# Fitting a minibinder to a DinB-like protein from Mucilaginibacter hurinus

The site on this DinB-like domain-containing protein mixes two kinds of chemistry: exposed hydrophobic side chains, and polar ones that are costly to strip of water. A binder has to satisfy both in a single pose. All structures here are modelled, and every effect on binding is a computational judgment of the interface, not a measurement.

Target sequence: MMAQVNFFARDLPVICVMKLDQSTLLRQLYAEVQNITDSIRQVTAQHSSILNTAPAPDSWSIIQVIKHLNTYNKYYVPVVKLKLQHSTAIAQNPTTFKPGLLGDYFVKMMQPAHNGQVKTRYKAAARHLPVGLENTEKELQAFYDGQQDLLNLLQAAGNHDLNRVTVPTSIATLIRIKTADALRFLVAHQQRHLLQIQRAVTQLAGNNSLVSVAISESKQINFTY

Starting 87-residue binder: QEEEAIRRLFERFLDRLGKFKNTLSARDLFRLFQDFIRLILQISGFDDGDDDGDPPEDDDEEAIANFANFLKNFDEDTADDFFDDLV

Predicted structure:
């Protein structure tokens, strides 16, 4: 029976499993959280008069984007913290992290292209647009508190083997991903929205970005060791 | 209701993987996986804001190879293990 074609065997000439040094990954995530936080502090201080202004119809204002980011920190920081507290999986020196299938797919969905551009692929359902112009100070404070909690969490995560600790995703709690992939996703999601904030500033104020965006892209990070 | 719909999508995806694992290319199986994820995201309302994500390109050879490696260890009898084993 030579007529049956085995496409599966022909499409796997090289098995490529992405592996990361865990301590290097956590340090990179920590630095990027600091960069995102500093960038948002700088933008919101320099452009305070436009934070509540939508840059286009059906687009989020800067503070609505920040409120959206806060919903992710409010979910993932406590969930990851709880899972780490209950884990007995101690990190080895060194620990190699192997991204999970779903986790890495979600991270790649968030990451900008290697040229820093973001394509709009999904249109939001009208379900929870942030509302409340009076909430600017509250949302900014919640963001800075959440970012500090995230920084503390990234330091504590270094004591655990993050291949063996999982969290339910906020997307669908039935779906679980590795803790380090959830942290990678959270940071990539913040990077994506920082670019959105910079576009909003350009549209509303006509200014060049006054902050540098350090994009940690998995495609540009050499994951083969 | 949302959780039940996701469970039905997951069961359908696992059935199609089991049925076609040995006859479709890794690239075509990866496209089935991408379609499964797209449908989950639609049901879950993940895309409630503009610019909330782009799917990876369907000719990403690293993603295809990672998916094919996952399939080598796939157990069709364990739906719950699929969710737990994807991490």
């Amino acid at each position: 029976m030579m007529a049956q074609v085995n496409f599966f065997a022909r499409d796997l000439p090289v098995i490529c499993v992405m592996k990361l040094d865990q301590s290097t990954l956590l340090r990179q995530l920590y630095a990027e959280v600091q960069n995102i936080t500093d960038s948002i502090r700088q933008v919101t201080a320099q452009h305070s008069s436009i934070l509540n202004t939508a840059p286009a119809p059906d687009s989020w204002s800067i503070i609505q984007v920040i409120k959206h980011l806060n919903t992710y920190n409010k979910y993932y920081v406590p969930v990851v913290k709880l899972k780490l507290q209950h884990s007995t999986a101690i990190a080895q020196n060194p620990t190699t992290f192997k991204p999970g299938l779903l986790g890495d797919y979600f991270v790649k969905m968030m990451q900008p292209a290697h040229n820093g551009q973001v394509k709009t692929r999904y249109k939001a359902a009208a379900r929870h647009l942030p509302v409340g112009l009076e909430n600017t100070e509250k949302e900014l404070q919640a963001f800075y508190d959440g970012q500090q909690d995230l920084l503390n969490l990234l330091q504590a995560a270094g004591n655990h083997d993050l291949n063996r600790v999982t969290v339910p995703t906020s997307i669908a709690t039935l779906i679980r991903i590795k803790t380090a992939d959830a942290l990678r996703f959270l940071v990539a999601h913040q990077q994506r929205h920082l670019l959105q904030i910079q576009r909003a500033v350009t549209q509303l104020a006509g200014n060049n970005s006054l902050v540098s965006v350090a994009i940690s892209e998995s495609k540009q990070i050499n994951f083969t060791y | 209701q949302e959780e039940e719909a996701i469970r039905r999508l997951f069961e359908r995806f696992l059935d199609r993987l089991g049925k076609f694992k040995n006859t479709l290319s890794a690239r075509d199986l990866f496209r089935l996986f991408q379609d499964f994820i797209r449908l989950i995201l639609q049901i879950s309302g993940f895309d409630d804001g503009d610019d909330d994500g782009d799917p990876p390109e369907d000719d990403d050879e690293e993603a295809i190879a990672n998916f094919a490696n996952f399939l080598k260890n796939f157990d069709e009898d364990t739906a719950d293990d699929f969710f737990d084993d994807l991490v």

Each round edits the reference, meaning the best binder so far.

## Round 1: Leu24 to Phe, Leu71 to Phe

Binder Leu24, in a loop, grazes target Phe7 and Phe8, while Leu71 in helix 3 rests on that same Phe8. With both edits, the complex is predicted to be far less stable. No reliable pose emerges, so crowding by the larger rings is only a guess.

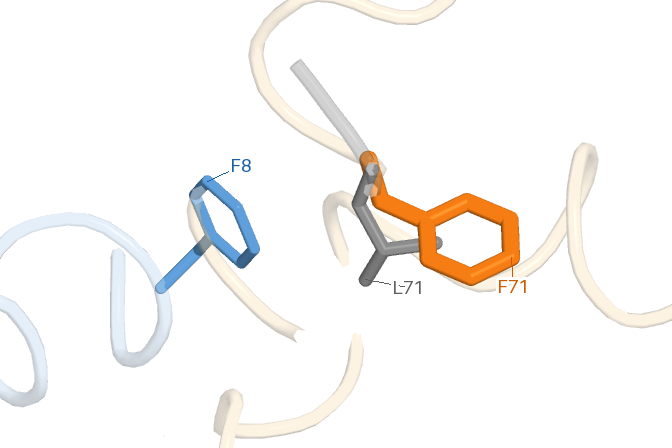
Leu71 to Phe by target Phe8, overlaid on the earlier pose, with the old side chain gray, the new one orange and target residues blue. Throughout, dashed lines are the polar contacts of just the one model drawn; the discussion ignores those that don't recur across predictions.

## Round 2: Thr23 to Glu, Ala68 to Met

Binder loop residue Thr23 brushes target Phe7, and Ala68 in helix 3 sits against target Leu12. The computed outcome is a steep decline in binding. The placement is uncertain, and either added charge or added bulk could be responsible.

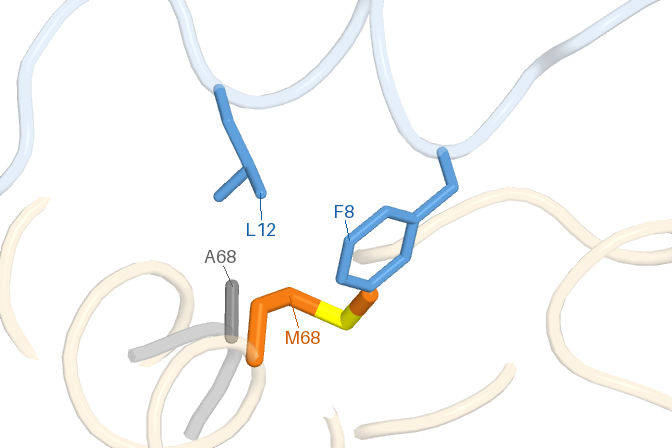
Ala68 to Met, overlaid on the earlier pose near target Phe8 and Leu12.

## Round 3: Asp47 to Leu, Leu86 to Val

In the binder's acidic loop, Asp47 leans on target Tyr122 and makes a backbone hydrogen bond with target Ala124. Leu86, in the tail, has no steady partner. These edits greatly loosen the predicted grip, leaving no dependable pose. Losing the carboxylate may matter, but its effect is not isolated.

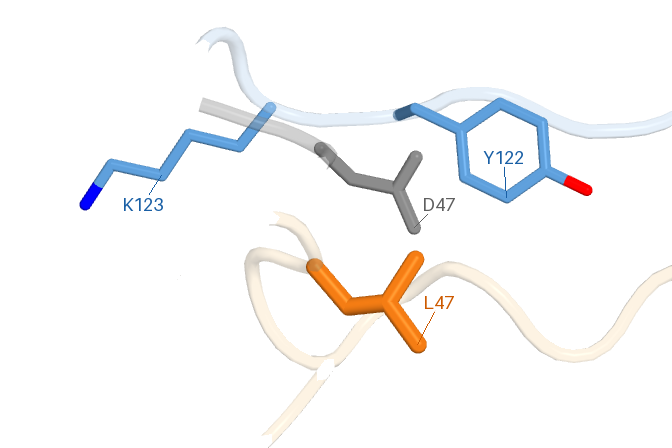
Asp47 to Leu with target Tyr122 and Lys123.

## Round 4: Ala68 to Leu, Asn69 to Leu

In binder helix 3, Ala68 meets target Leu12 and Asn69 skims target Val17. Predicted binding is worse than the reference's, with no trustworthy pose. Together with round 2, this hints at limited room around position 68, though neither round changes it alone.

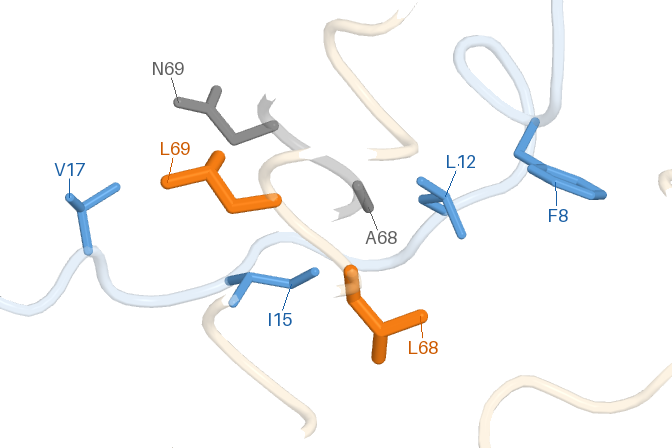
Ala68 to Leu and Asn69 to Leu with target Phe8, Leu12, Ile15 and Val17.

## Round 5: Gly53 to Asp, Val87 to Trp

Binder Gly53, in the acidic loop, just reaches target Arg121, and the terminal Val87 holds no steady contact. The edited complex is expected to be less stable. Its pose is unresolved, so contacts cannot explain why.

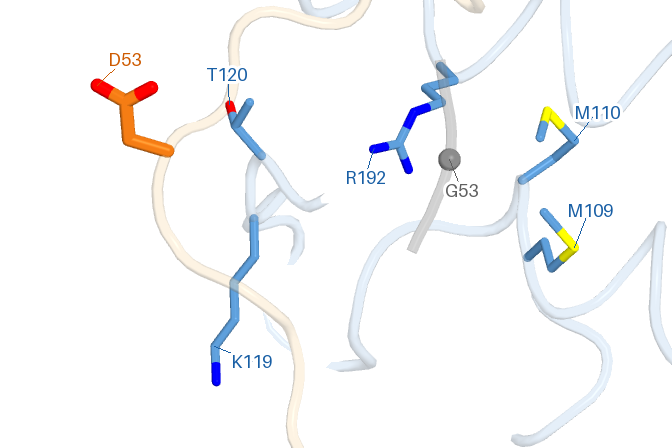
Gly53 to Asp, overlaid on the earlier pose near target Met109, Met110, Lys119, Thr120 and Arg192.

## Round 6: Phe30 to Ile, Phe46 to Tyr

Binder Phe30 in helix 2 lies against target Tyr105, and loop residue Phe46 against target Met110 and Ile171. The result is a large decline in predicted binding, without a credible pose. Removing one ring could cost packing, and adding a hydroxyl to the other could bury an unpaired polar group.

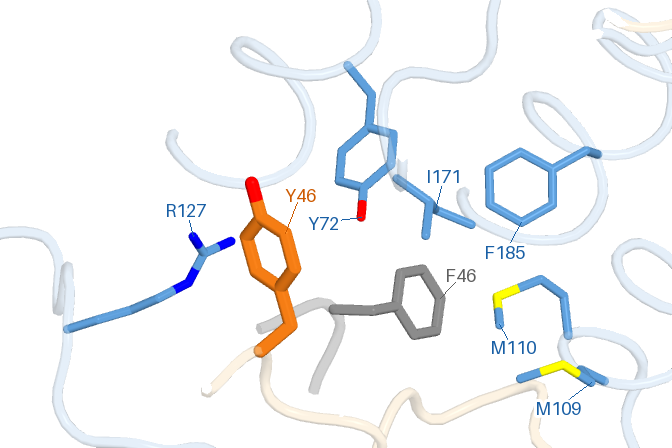
Phe46 to Tyr, overlaid on the earlier pose near target Tyr72, Met109, Met110, Arg127, Ile171 and Phe185.

## Round 7: Gly53 to Val, Ala63 to Met

Binder Gly53 has only its glancing contact with target Arg121, and Ala63 in helix 3 has no regular partner. Grafting on these edits improves the modelled grip, and the variant becomes the reference.

Val53 nestles against target Met109, Met110 and Tyr122, while Met63 reaches target Tyr105 and Lys108. Binder Asp47 gains a hydrogen bond to target His128, although binder Ile37 leaves target Leu102. Both new side chains plausibly help by covering nonpolar surface, which Asp53 in round 5 would do poorly.

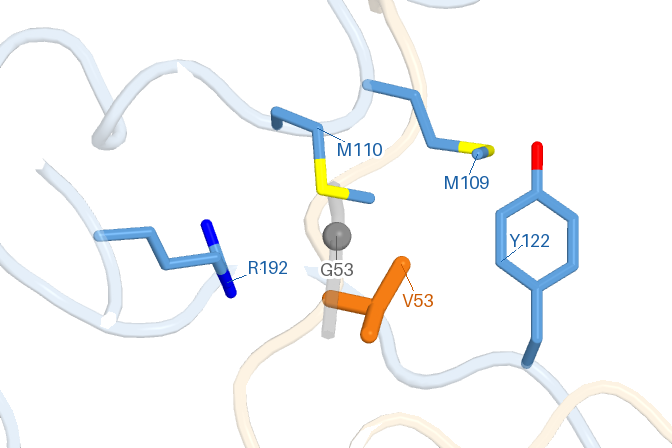
Gly53 to Val with target Met109, Met110, Tyr122 and Arg192.

## Round 8: Asp47 to Thr, Glu57 to Arg

Binder Asp47 now rests on target Arg127 and hydrogen bonds to the side chain and backbone of target His128. Loop residue Glu57 has no steady contact. Computed binding falls below the reference's.

The pose shifts, with Thr47 moving to target Tyr122, Lys123 and Ala124, and Arg57 finds no partner. The new contacts may not repay the lost His128 bonds.

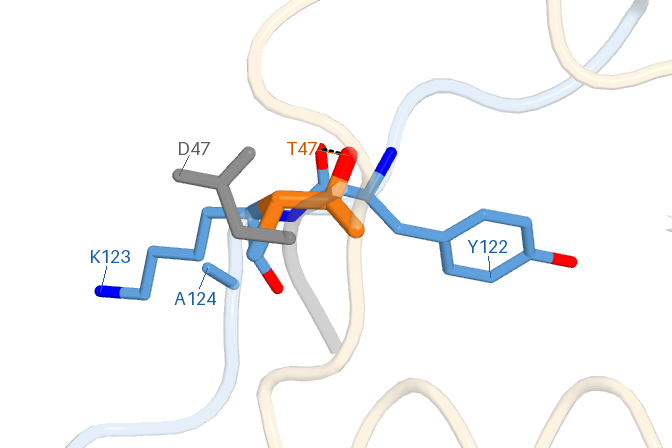
Asp47 to Thr with target Tyr122, Lys123 and Ala124, the old binder overlaid on the new pose.

## Round 9: Ile37 to Pro, Pro56 to Val

Binder Ile37 in helix 2 contacts target Tyr105 and Phe106, and loop residue Pro56 also meets that tyrosine. With these edits, the predicted complex is much less stable and has no convincing pose. Pro37 is the natural suspect, since proline lacks the backbone NH that a helix needs.

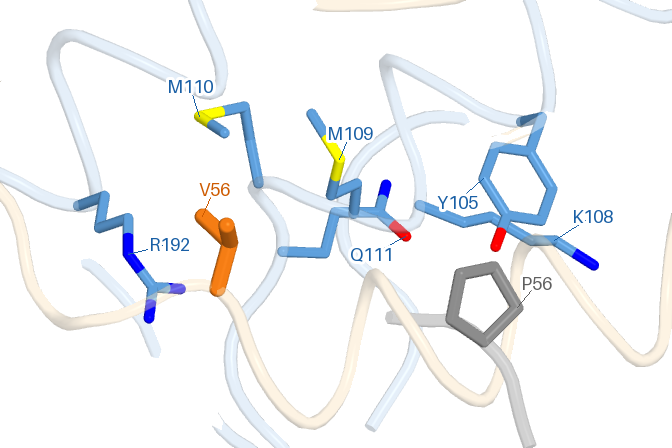
Pro56 to Val, overlaid on the earlier pose near target Tyr105, Lys108, Met109, Met110, Gln111 and Arg192.

## Round 10: Asp47 to Thr, Phe82 to Ile

Binder Asp47 engages target Arg127 and His128, while Phe82 in helix 4 covers target Leu101 and Leu102. The predicted outcome is a decline in binding.

The pose moves, leaving Thr47 with a backbone bond to target Lys123 and Ile82 scarcely reaching target Leu101. Every variant replacing Asp47 has scored lower, which suggests its carboxylate matters, though the lost ring could contribute here.

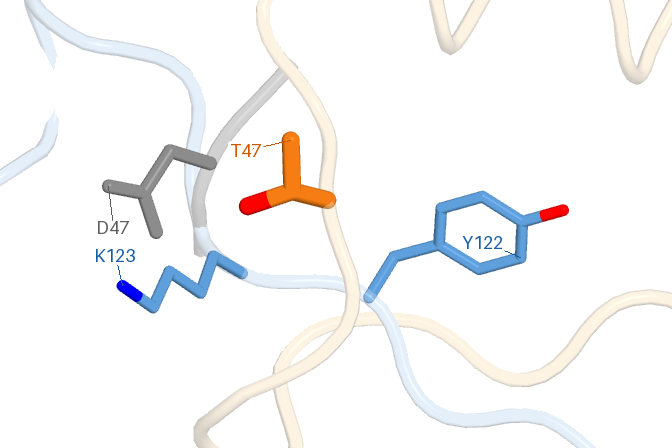
Asp47 to Thr with target Tyr122 and Lys123, the old binder overlaid on the new pose.

## Round 11: Gly49 to Gln, Pro55 to Thr

In the binder's loop, Gly49 lightly touches target Trp60 and Arg127, and Pro55 sits on target Tyr122. These edits loosen the computed grip.

Gln49 hydrogen bonds to target Asp58 and Trp60, and Thr55 to target Tyr122. However, the pose shifts, and binder Asp47 loses its bond to target His128's backbone, while binder Asp54 loses a salt bridge with target Arg192. The new bonds seem to come at the expense of existing ones.

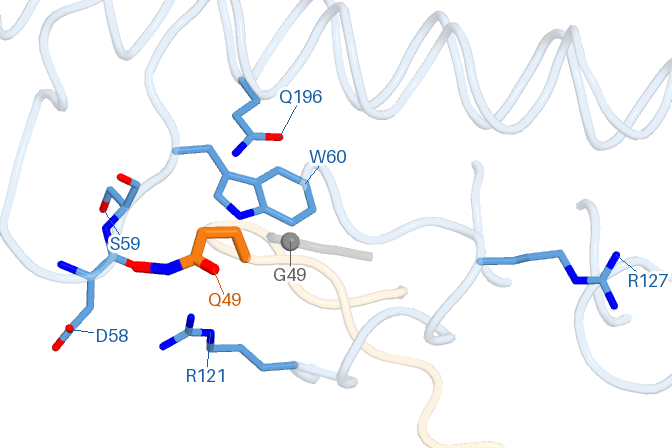
Gly49 to Gln with target Asp58, Ser59, Trp60, Arg121, Arg127 and Gln196.

## Round 12: Pro55 to Leu, Pro56 to Val

These binder loop prolines contact target Tyr122 and Tyr105, respectively. Predicted binding is better than the reference's, so both edits are carried forward.

Leu55 packs against target Thr120 and Tyr122 and forms a backbone hydrogen bond with that threonine. Val56 spans target Tyr105 and Lys108. Replacing proline frees a backbone NH, and leucine, unlike Thr55, also offers a sizeable hydrophobic surface, which may explain the gain. Val56's presence here strengthens the case against Pro37 in round 9.

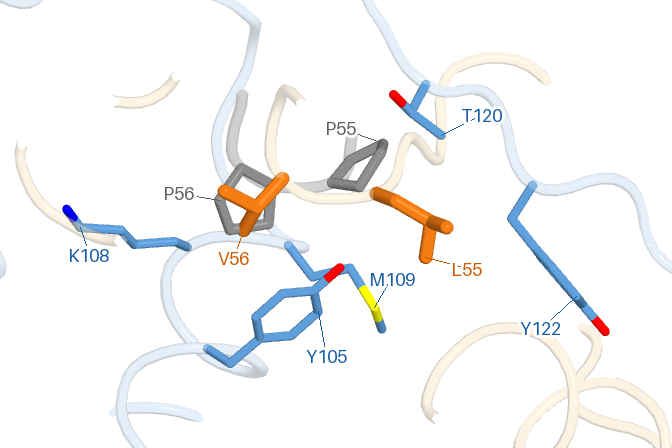
Pro55 to Leu and Pro56 to Val with target Tyr105, Lys108, Met109, Thr120 and Tyr122.

## Round 13: Asp51 to Glu, Asp85 to Asn

Binder loop residue Asp51 only grazes target Arg121, and Asp85 in helix 4 hydrogen bonds to the backbone of target Leu101. The edited complex is predicted to be more stable and becomes the reference.

Glu51 lies along target Gln196 and forms a salt bridge with target Arg199. Asn85 contacts target Leu102 and hydrogen bonds to target Arg176's backbone. Binder Asp48 also gains a salt bridge with target Arg192. Longer reach at 51 and a neutral amide beside a hydrophobic patch could both help.

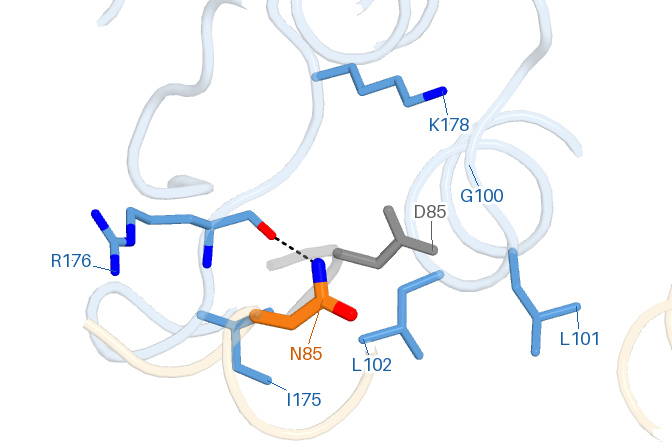
Asp85 to Asn with target Gly100, Leu101, Leu102, Ile175, Arg176 and Lys178.

## Round 14: Ile37 to Met, Leu86 to Val

Binder Ile37 rests on target Tyr105, while Leu86 skims target Leu174, Ile175 and Arg176. The modelled outcome is weaker binding.

Met37 spreads across target Leu102, Tyr105 and Phe106, and Val86 remains peripheral. Meanwhile, binder Asn85 loses target Leu102, and binder Val56 loses its backbone bond to target Tyr105. The longer side chain may be displacing useful neighbours.

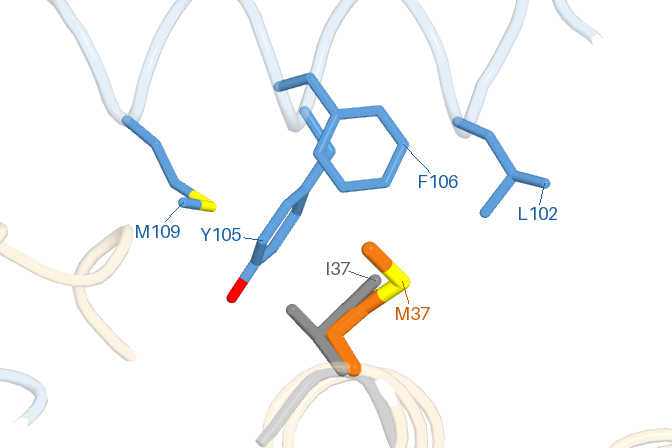
Ile37 to Met with target Leu102, Tyr105, Phe106 and Met109.

## Round 15: Asp48 to Glu, Ile64 to Glu

Binder loop residue Asp48 hydrogen bonds to target His68, His189 and His193 and pairs with target Arg192. Ile64 in helix 3 has no steady target contact. These edits sharply loosen the predicted grip.

Glu48 keeps the histidines and adds target Tyr72, but loses the salt bridge, and binder Asp50 loses its bond to target Trp60. The extra methylene may push the loop out of register. Glu64 still touches nothing consistently, though it could disturb the binder's fold.

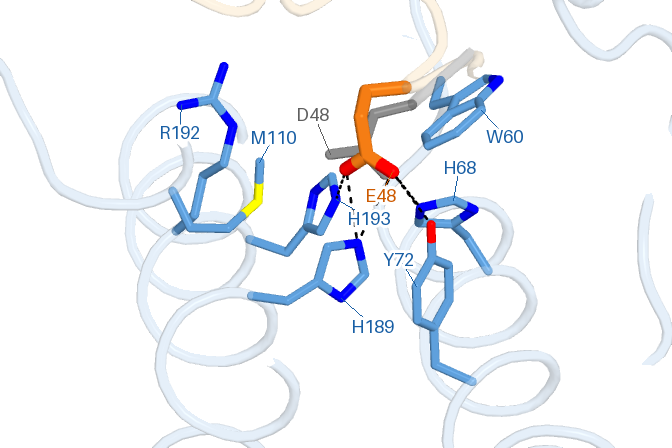
Asp48 to Glu with target Trp60, His68, Tyr72, Met110, His189, Arg192 and His193.

## What this target wants

The best design comes from round 13 and carries Glu51, Val53, Leu55, Val56, Met63 and Asn85. It has a confidently modelled interface and is predicted to bind far better than the start.

Final sequence: QEEEAIRRLFERFLDRLGKFKNTLSARDLFRLFQDFIRLILQISGFDDGDEDVDLVEDDDEEMIANFANFLKNFDEDTADDFFDNLV

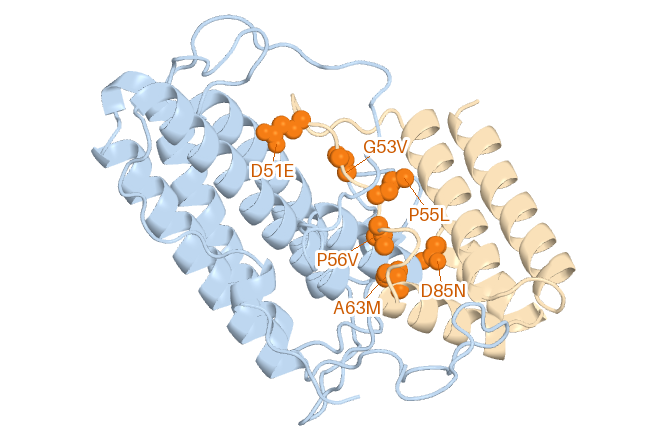
The final complex, with the target pale blue, the binder pale orange and side chains that differ from the start as orange spheres.

The predictions favor an acidic binder loop with precise side-chain lengths: Asp47 at target His128, Asp48 at the target's histidine cluster and Arg192, and Glu51 reaching target Arg199. Next they favor aliphatic Val53, Leu55, Val56 and Met63 across target Tyr105, Lys108, Met109 and Tyr122. Binder Phe33, Ile37 and Phe82 cover the patch formed by target Leu101, Leu102 and Tyr105, binder Phe46 covers target Ile171, and neutral Asn85 bonds to target Arg176's backbone.

The predictions argue against replacing Asp47, lengthening Asp48, putting proline in helix 2 or enlarging residues facing target Phe8 and Leu12, although edits always came in pairs, so individual blame is inferred. They also disfavor extra contacts that displace established ones.